Interface edits in an antibody Fv directed at Immunity protein 30

The target is Immunity protein 30 from Pseudomonadota, and the sequence used here may represent a single domain of it. The binder is an antibody Fv of 226 residues, with each chain numbered sequentially as shown.

Target sequence: MNRIDLINQLAAISQSDDIIELTAALIDSLSSSSPGVEMLDPILRFMESHPDWDFGLPGPLVHFVEKFYRRGYEEELLKSVQRRPTAHTAWMLNRIINGEKDAITKAKLIGVMQNASQNPSIDSATLERINHFLSLHQQ

Starting Fv: VH: QVQLQQSGTELVMPGASVKMSCKASGYTFILYDMHWVKQRPGQGLEWIGSILSLNGFISHNEKFKGKATLTVDESSSTAYMQLSSLTSEDSAVYFCSRSLIFSSSMDYWGQGTSVTVSS VL: DIVLTQSPAILSVSPGERVSFSCRASQNIGDNLHWYQQRTNESPRLIIKYASTLESGIPSRFSGSGSGTDFTLSINSVESEDIADYYCQQSKSEPYTFGGGTKLELK

Folding the sequences together gives this model.
């Protein structure tokens, strides 16, 4: 499966489908093709364009993207959150913040989440989720 | 494509100040720390500090506190370093480099600015 | 400050030979160790991040290993373009520090 095939198969998923089942099958097919980090961007952009869809907790798309930890995941996630945060990507960023031991790096990552709350395209549910996460880090 | 373009060679007198620039292009400027690194002739690399334009956060190597002043202009995607009270110990090539705010591996470097302090 | 000690100072090898560069940290830094190549009159170039992750665009003959305090950069078949100084850098704590470097030269 190449990048264009992935984009086309994601685009064929509708909200009336079983999103978790279909994304799990898509990820299984993608994983068998030895995918590189270039596959993260289309998946993240798909999530950005469907902020009200439930992809799971965390679900197949998030699990796949997070496997690229230290292999490009962090950069792609930060770019995605800056373009347009969603409840899923804000939660993914919050997982990184919670795991960060270095106080300086943690403060920088909290800064990214604060900047995301000012995004002009943010939906109210995502903003509420971000404000909750920010309140947890104000201690 | 990512580029870091540094300002040109400086020949300066002892006791003076110099301000050099590092213009960034091809990436999301606010997500990356800009680092400054000193290399004296025939010697290794020494980290001076970093600045993040997102929130103005500055980190300094204590050795360079008072010597180096880091600033950034987000609107032009340009980082600056000013060196003050120059001595022969400050004669070096100074690099800018970037890292993602989560990582401190410096994946892109400028071409360097040579500073020569002559008496 | 965390001190990084690189050895040896100079490596002299023939083309096609395997070479290894050593970097030792003064305290446990986990895998927060990165390797740079610097050719004469050039800026440093990131080759390995987090001890063992090959940077995009770097030839597969380069590899890195180690964790904690002892780290190794390897080139499994040296080419003439690999003539450079090699530096390790830690990112465990500020100030970030570099090793003193190892010069690779061909016989």
């Amino acid at each position: 499966m190449n990048r264009i095939d992935l984009i086309n198969q994601l685009a064929a998923i509708s909200q009336s489908d079983d999103i978790i089942e279909l994304t799990a099958a898509l990820i299984d097919s993608l994983s068998s093709s030895s995918p590189g980090v270039e596959m993260l961007d289309p998946i993240l952009r798909f999530m950005e364009s469907h902020p009200d869809w439930d992809f799971g907790l965390p679900g197949p798309l998030v699990h796949f993207v997070e496997k690229f930890y230290r292999r490009g995941y962090e950069e792609e996630l930060l770019k995605s959150v800056q373009r347009r945060p969603t409840a899923h990507t804000a939660w993914m960023l919050n997982r990184i913040i919670n795991g960060e031991k270095d106080a300086i790096t943690k403060a920088k990552l909290i800064g990214v989440m604060q900047n995301a709350s000012q995004n002009p395209s943010i939906d109210s549910a995502t903003l509420e989720r971000i404000n909750h996460f920010l309140s947890l880090h104000q201690q | 494509q990512v580029q870091l373009q540094q300002s040109g060679t400086e020949l300066v007198m002892p006791g003076a100040s110099v301000k050099m620039s590092c213009k960034a292009s091809g990436y999301t400027f606010i997500l990356y720390d800009m680092h400054w690194v000193k290399q004296r002739p025939g010697q290794g690399l020494e980290w001076i500090g970093s600045i993040l334009s997102l929130n103005g956060f500055i980190s300094h190597n204590e050795k360079f506190k008072g010597k180096a002043t880091l600033t950034v202009d987000e609107s032009s995607s340009t980082a600056y370093m000013q060196l003050s009270s120059l001595t022969s110990e400050d004669s070096a090539v100074y690099f800018c480099s970037r890292s993602l705010i989560f990582s401190s591996s410096m994946d892109y470097w400028g071409q360097g600015t040579s500073v020569t302090v002559s008496s | 400050d965390i001190v990084l000690t690189q050895s040896p100072a100079i490596l002299s090898v023939s083309p096609g030979e395997r070479v290894s560069f050593s970097c030792r940290a003064s305290q446990n830094i986990g895998d927060n160790l990165h390797w740079y190549q610097q050719r004469t009159n050039e800026s440093p170039r990131l080759i390995i991040k987090y001890a063992s992750t090959l940077e995009s665009g770097i030839p597969s003959r380069f590899s890195g290993s180690g964790s904690g305090t002892d780290f190794t950069l390897s080139i499994n078949s040296v080419e003439s373009e690999d003539i450079a100084d090699y530096y390790c850098q830690q990112s465990k704590s500020e100030p970030y520090t570099f090793g003193g470097g190892t010069k690779l030269e061909l016989k």

The site on the target is mostly helical. One stretch runs from Glu74 to Gln82 and another from Ile104 to Asn115, with Arg70 and Arg71 in an adjoining loop. The surface mixes hydrophobic side chains, such as Leu78, Leu109 and Val112, with charged ones, such as Glu75 and Lys108.

All structures and effects described here come from computational prediction and may not reflect real binding. Each mutant is built on and compared with the best design so far, called the parent.

Mutant 1. Heavy-chain Leu54→Tyr is predicted to be strongly affinity-reducing. In the parent, this CDR-H2 leucine lies against target Gly111, Val112 and Asn115, whereas the mutant cannot be placed on the target with confidence. A glycine lets a partner approach a helix closely, and the longer, rigid tyrosine may not fit where leucine does.

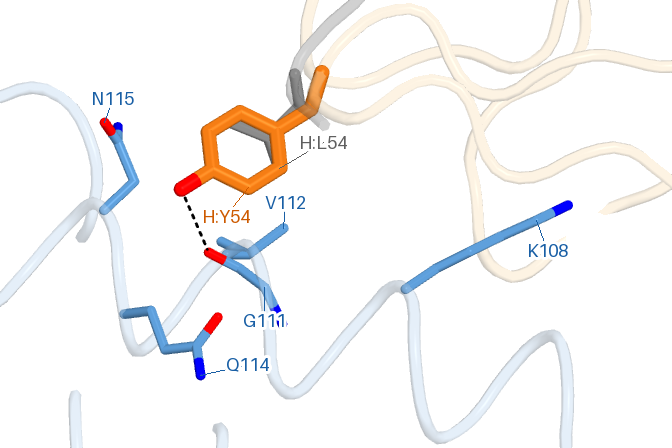
Heavy-chain Leu54→Tyr beside target Gly111, Val112 and Asn115, with the old side chain in gray, the new one in orange and target residues in blue. Dashes in these pictures mark polar contacts in a single prediction; the text counts only contacts that most of the models share.

Mutant 2. With heavy-chain Phe57→Pro, the binder is likely to be looser than the parent in the prediction. The CDR-H2 phenylalanine rests on target Ile104 and Lys108, but proline makes no lasting contact. Heavy-chain Leu54 also loses target Gly111, although heavy-chain Leu31 picks up target Gln82. Proline probably lacks the reach needed here and may distort the loop.

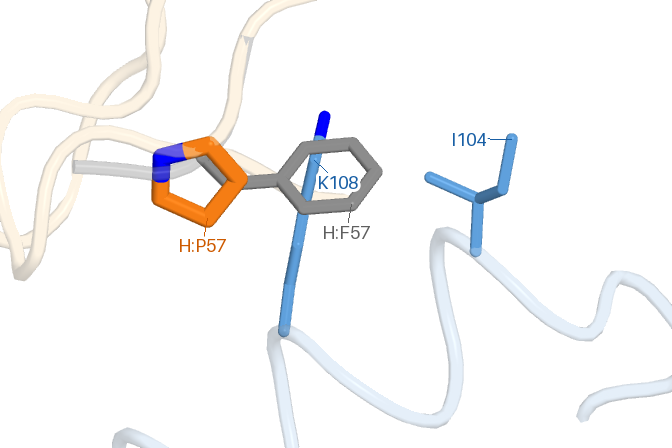
Heavy-chain Phe57→Pro with target Ile104 and Lys108.

Mutant 3. Following heavy-chain Asp33→Glu, heavy-chain Leu52→Ala and light-chain Asp31→Gly, the complex shows severely impaired predicted binding. In the parent, heavy-chain Asp33 forms a salt bridge with target Lys108, heavy-chain Leu52 leans on the same lysine, and light-chain Asp31 pairs with target Arg70. No reliable binding mode remains. Both charge pairs are altered at once, and the three effects cannot be separated.

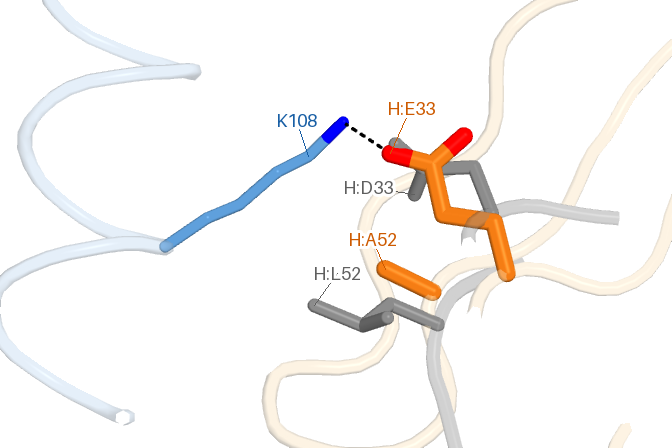
Heavy-chain Asp33→Glu and Leu52→Ala around target Lys108.

Mutant 4. After heavy-chain Leu31→Phe and light-chain Asp31→Gly, the binder is expected to show a large loss in affinity. The CDR-H1 leucine sits against target Leu78, Lys79 and Val112, spanning both helical stretches, and the mutant's placement is uncertain. The ring may crowd that space, but glycine also removes the partner of target Arg70, so either edit could be responsible.

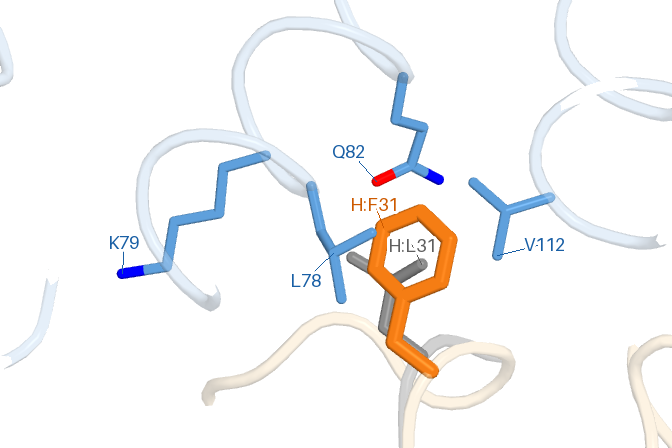
Heavy-chain Leu31→Phe among target Leu78, Lys79, Gln82 and Val112.

Mutant 5. Introduced into the binder, heavy-chain Leu52→Ser compromises the predicted affinity. Serine still touches target Lys108, and new contacts appear between heavy-chain Leu31 and target Gln82 and between light-chain Thr53 and target Arg71. The contacts alone therefore do not explain the loss. One possibility is that a small polar residue covers the lysine's hydrocarbon stem less well than leucine.

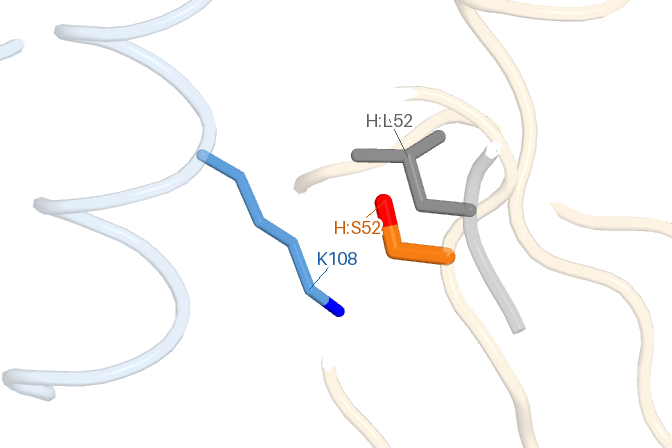
Heavy-chain Leu52→Ser next to target Lys108.

Mutant 6. Predicted binding after heavy-chain Tyr32→Trp and Ser59→Thr is weaker. Tryptophan stays against target Glu75 but loses the hydrogen bond that tyrosine makes to it. Threonine firms up a marginal contact with target Ile104, while heavy-chain Leu31 and Leu54 lose target Val112 and Gly111, respectively. The missing hydrogen bond and looser packing are plausible causes, though neither edit is tested alone.

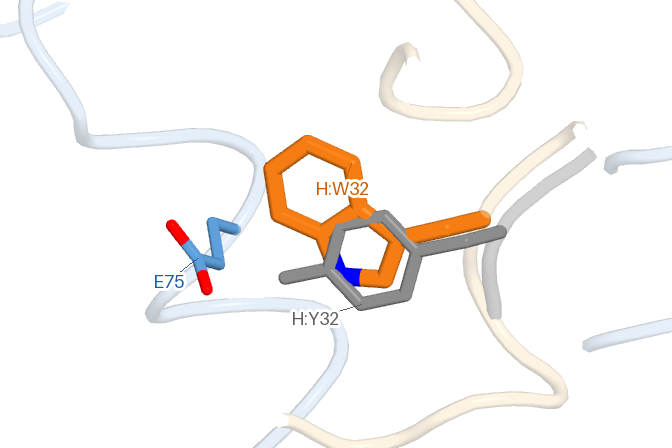
Heavy-chain Tyr32→Trp with target Glu75.

Mutant 7. Light-chain Lys49→Gln is predicted to be roughly affinity-neutral. This framework lysine only grazes target Arg70, and glutamine has no persistent contact with the target. Removing a positive charge near an arginine might seem helpful, but the position appears too peripheral to matter. The edit is not kept.

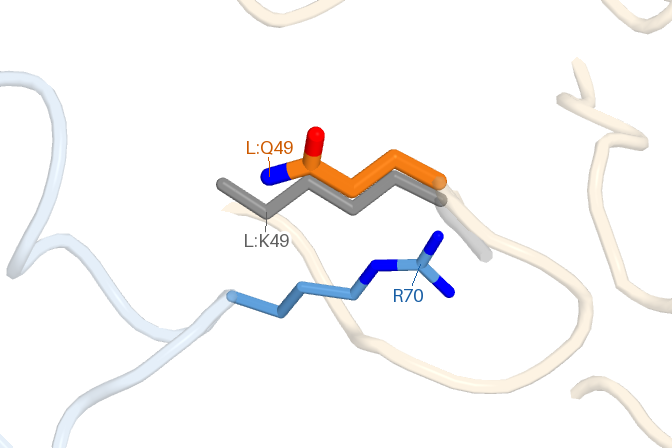
Light-chain Lys49→Gln near target Arg70.

Mutant 8. With heavy-chain Asp33→Tyr and Phe57→Leu, the modelled binder is likely to be far looser than the parent. Both original residues engage target Lys108, one by charge and one by packing, and the phenylalanine also reaches target Ile104. The mutant has no well-defined position on the target. Replacing a salt-bridging carboxylate with a bulky ring is the more drastic change, but its share of the loss is unknown.

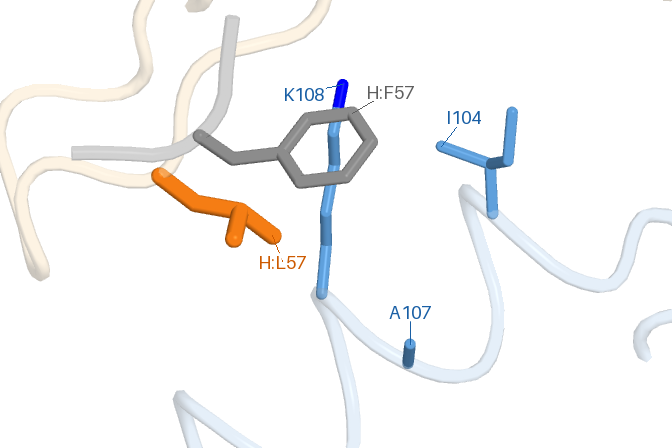
Heavy-chain Phe57→Leu with target Ile104, Ala107 and Lys108.

Mutant 9. Following heavy-chain Thr28→Ser, the complex shows impaired predicted binding. The CDR-H1 threonine only brushes target Gln82, whereas serine forms a hydrogen bond to it, and heavy-chain Leu31 gains contact with the same glutamine. These changes do not account for the result. An added hydrogen bond need not improve a design, since exposed polar groups can bond to water instead.

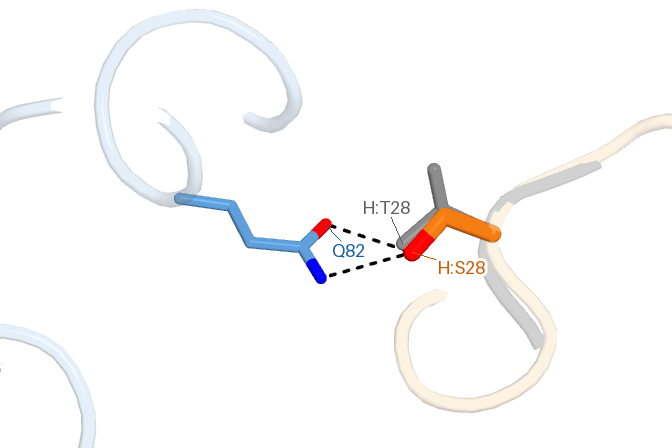
Heavy-chain Thr28→Ser beside target Gln82.

Mutant 10. After heavy-chain Phe102→Ser, the binder is expected to show a large gain in affinity. The CDR-H3 phenylalanine presses on target Glu74, Ile96 and Leu109, while serine makes only light contact with target Glu74, Thr105 and Leu109. Because less contact accompanies a better result, the ring is probably too bulky for this partly polar spot, and removing it may let the loop settle. This mutant becomes the parent.

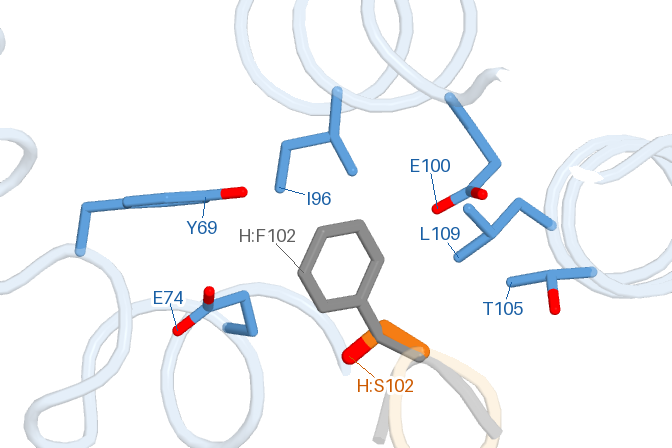
Heavy-chain Phe102→Ser among target Glu74, Ile96, Thr105 and Leu109.

Mutant 11. Introduced together, heavy-chain Phe57→Ile, heavy-chain Ser102→Thr and light-chain Glu94→Leu improve the predicted affinity. Isoleucine keeps the contact with target Lys108 and exchanges target Ile104 for Ala107. Threonine sits more firmly than serine against target Glu74 and Leu109, plausibly because its methyl group adds packing without much bulk. The light-chain leucine, like the glutamate before it, only skims target Ile104. No single edit can be credited, and all three pass into the new parent.

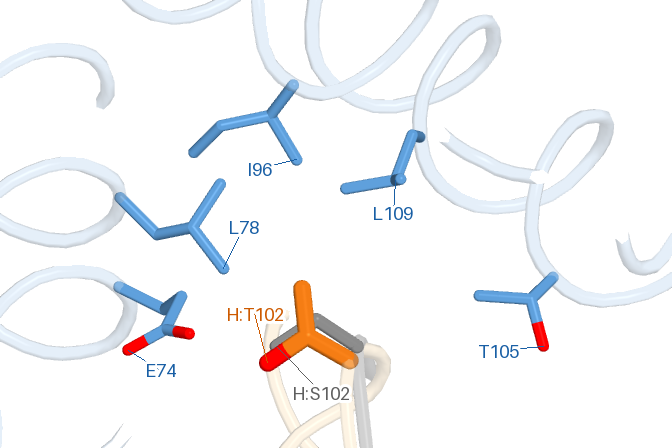
Heavy-chain Ser102→Thr with target Glu74, Thr105 and Leu109.

Mutant 12. Predicted binding after heavy-chain Leu52→Phe and light-chain Ser91→Val is stronger. Phenylalanine lies on target Lys108 as leucine does, and neither residue at light-chain position 91 holds a contact with the target. A broader face over the lysine stem would be consistent with mutant 5, but an indirect effect of the valine on the binder's own loops is also possible. Both edits are carried forward.

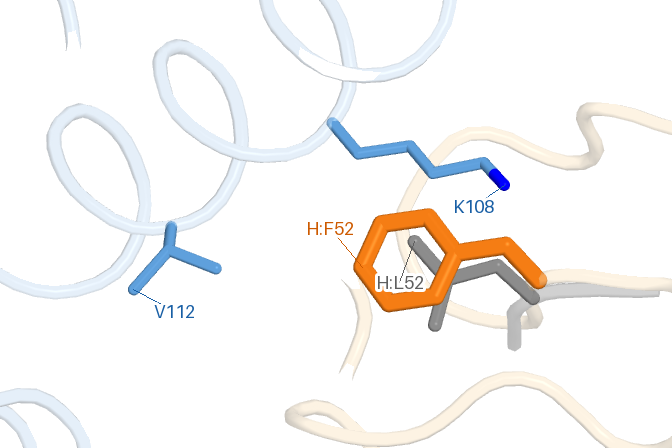
Heavy-chain Leu52→Phe with target Lys108 and Val112.

Mutant 13. The combination of heavy-chain Tyr32→Arg, Leu100→Asp and Thr102→Val is predicted to be strongly affinity-reducing. Arginine replaces the tyrosine's hydrogen bond to target Glu75 with a salt bridge, but an existing bridge from heavy-chain Arg98 to that glutamate disappears. Valine contacts target Glu74 and Leu109, where this parent's threonine packs against Leu109 alone. The leucine covers target Glu74, Glu75 and Leu78, whereas aspartate only just reaches Glu75. Trading that packing for a negative charge near two glutamates is a likely cause, although it is not isolated.

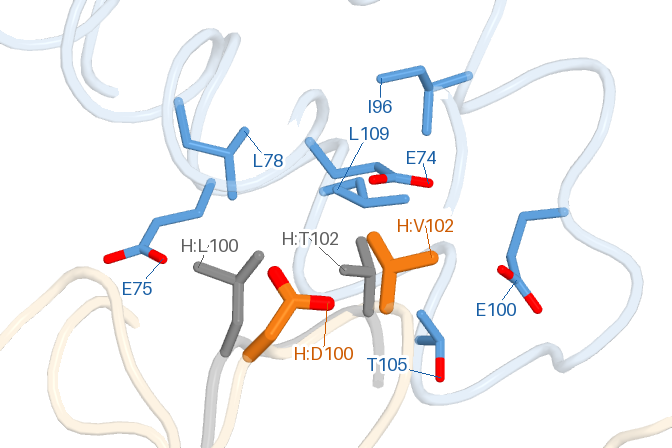
Heavy-chain Thr102→Val and Leu100→Asp with target Glu74, Glu75, Leu78 and Leu109.

Mutant 14. With heavy-chain Asp33→Asn, the modelled binder is likely to be looser than the parent. The aspartate both packs against target Lys108 and forms a salt bridge with it, while asparagine offers only a hydrogen bond. Heavy-chain Asn55 also loses its hydrogen bond to the backbone of target Ala107. Since the two side chains are nearly the same size, the negative charge appears to matter.

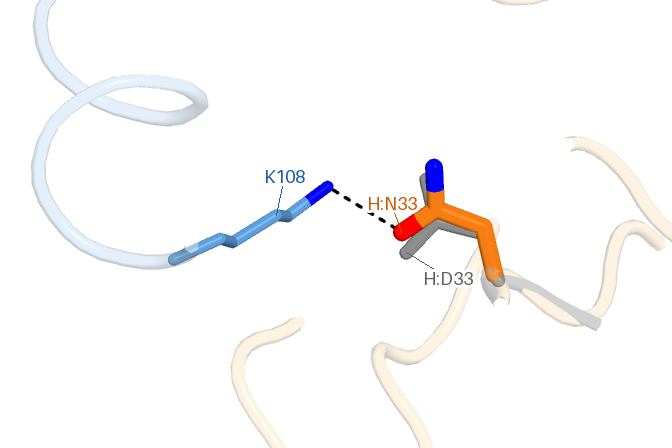
Heavy-chain Asp33→Asn facing target Lys108.

Mutant 15. Following heavy-chain Arg98→Phe, the complex shows greatly impaired predicted binding. The salt bridge to target Glu75 is lost, and phenylalanine finds no stable contact in its place. Heavy-chain Ile101 also comes away from target Leu78. This suggests that the arginine both balances the glutamate and helps to position CDR-H3.

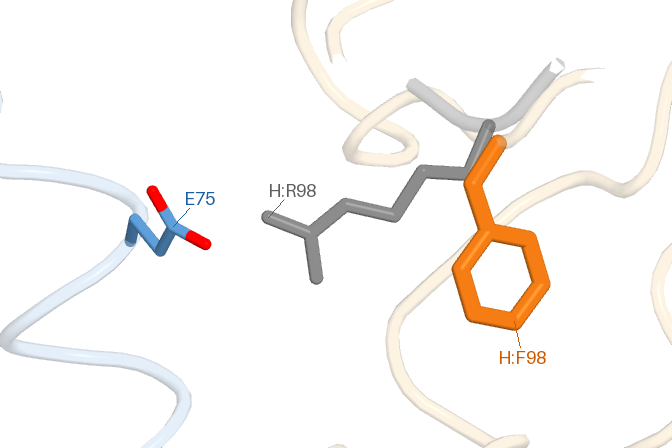
Heavy-chain Arg98→Phe with target Glu75.

Mutant 16. After heavy-chain Ile30→Leu and Leu31→Asn, the binder is expected to show a loss in affinity. Position 30 gives up faint contacts with target Gln82 and Asn115. At position 31, packing against target Leu78, Lys79 and Val112 gives way to slight contact with Leu78, Lys79 and Gln82. Heavy-chain Thr28 and Phe52 gain target Gln82 and Val112, respectively, but heavy-chain Asn55 loses its bond to target Ala107 and heavy-chain Ile101 loses target Leu78. A polar amide probably suits this hydrophobic patch poorly, though both edits may contribute.

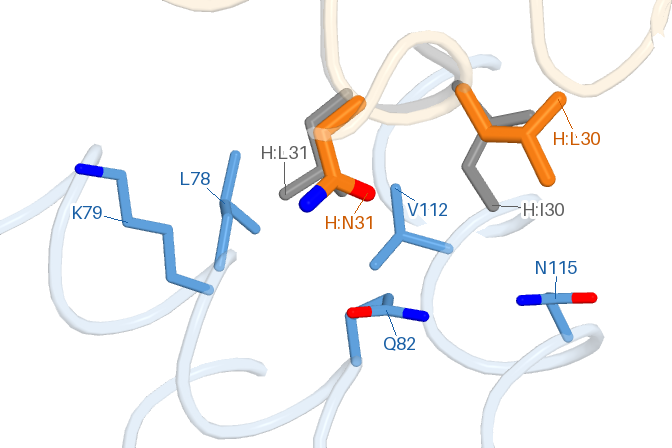
Heavy-chain Leu31→Asn and Ile30→Leu with target Leu78, Lys79, Gln82, Val112 and Asn115.

The best design overall is mutant 12, which has a confidently modelled interface and is predicted to bind far better than the starting Fv. It carries heavy-chain Leu52→Phe, Phe57→Ile and Phe102→Thr, together with light-chain Ser91→Val and Glu94→Leu.

Final Fv: VH: QVQLQQSGTELVMPGASVKMSCKASGYTFILYDMHWVKQRPGQGLEWIGSIFSLNGIISHNEKFKGKATLTVDESSSTAYMQLSSLTSEDSAVYFCSRSLITSSSMDYWGQGTSVTVSS VL: DIVLTQSPAILSVSPGERVSFSCRASQNIGDNLHWYQQRTNESPRLIIKYASTLESGIPSRFSGSGSGTDFTLSINSVESEDIADYYCQQVKSLPYTFGGGTKLELK

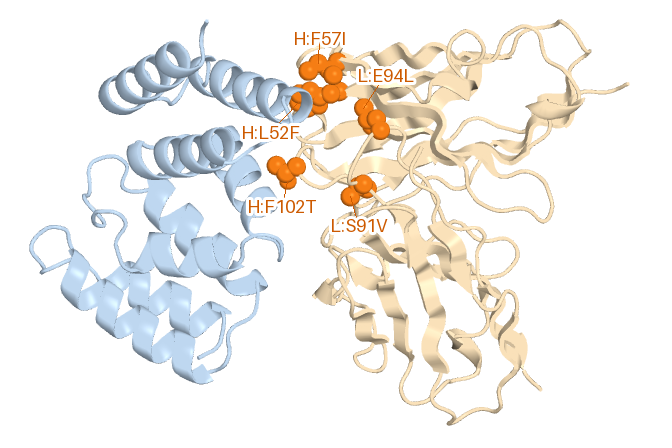
The final complex, with the target in pale blue, the binder in pale orange and the side chains that differ from the start as orange spheres.

The predictions favor a binder that matches the target's charges through the heavy chain. Target Lys108 is best served by heavy-chain Asp33, with hydrophobic residues at heavy-chain positions 52 and 57 alongside it. Target Glu75 takes a salt bridge from heavy-chain Arg98 and a hydrogen bond from heavy-chain Tyr32. Light-chain Asp31 and Tyr50 meet target Arg70, although their contributions are not tested separately.

Around these pairs, the favored designs keep medium-sized aliphatic side chains at heavy-chain Leu31, Leu54, Leu100 and Ile101, which together cover target Leu78, Leu109, Gly111 and Val112. Heavy-chain position 102 does best with a small residue such as serine or threonine. The predictions argue against phenylalanine there, tyrosine at heavy-chain 54, serine at heavy-chain 52, proline at heavy-chain 57, and removing the charge at heavy-chain 33 or 98. Less directly, they also disfavor polar or acidic replacements for the packing leucines, and they show no benefit from added contact with target Gln82.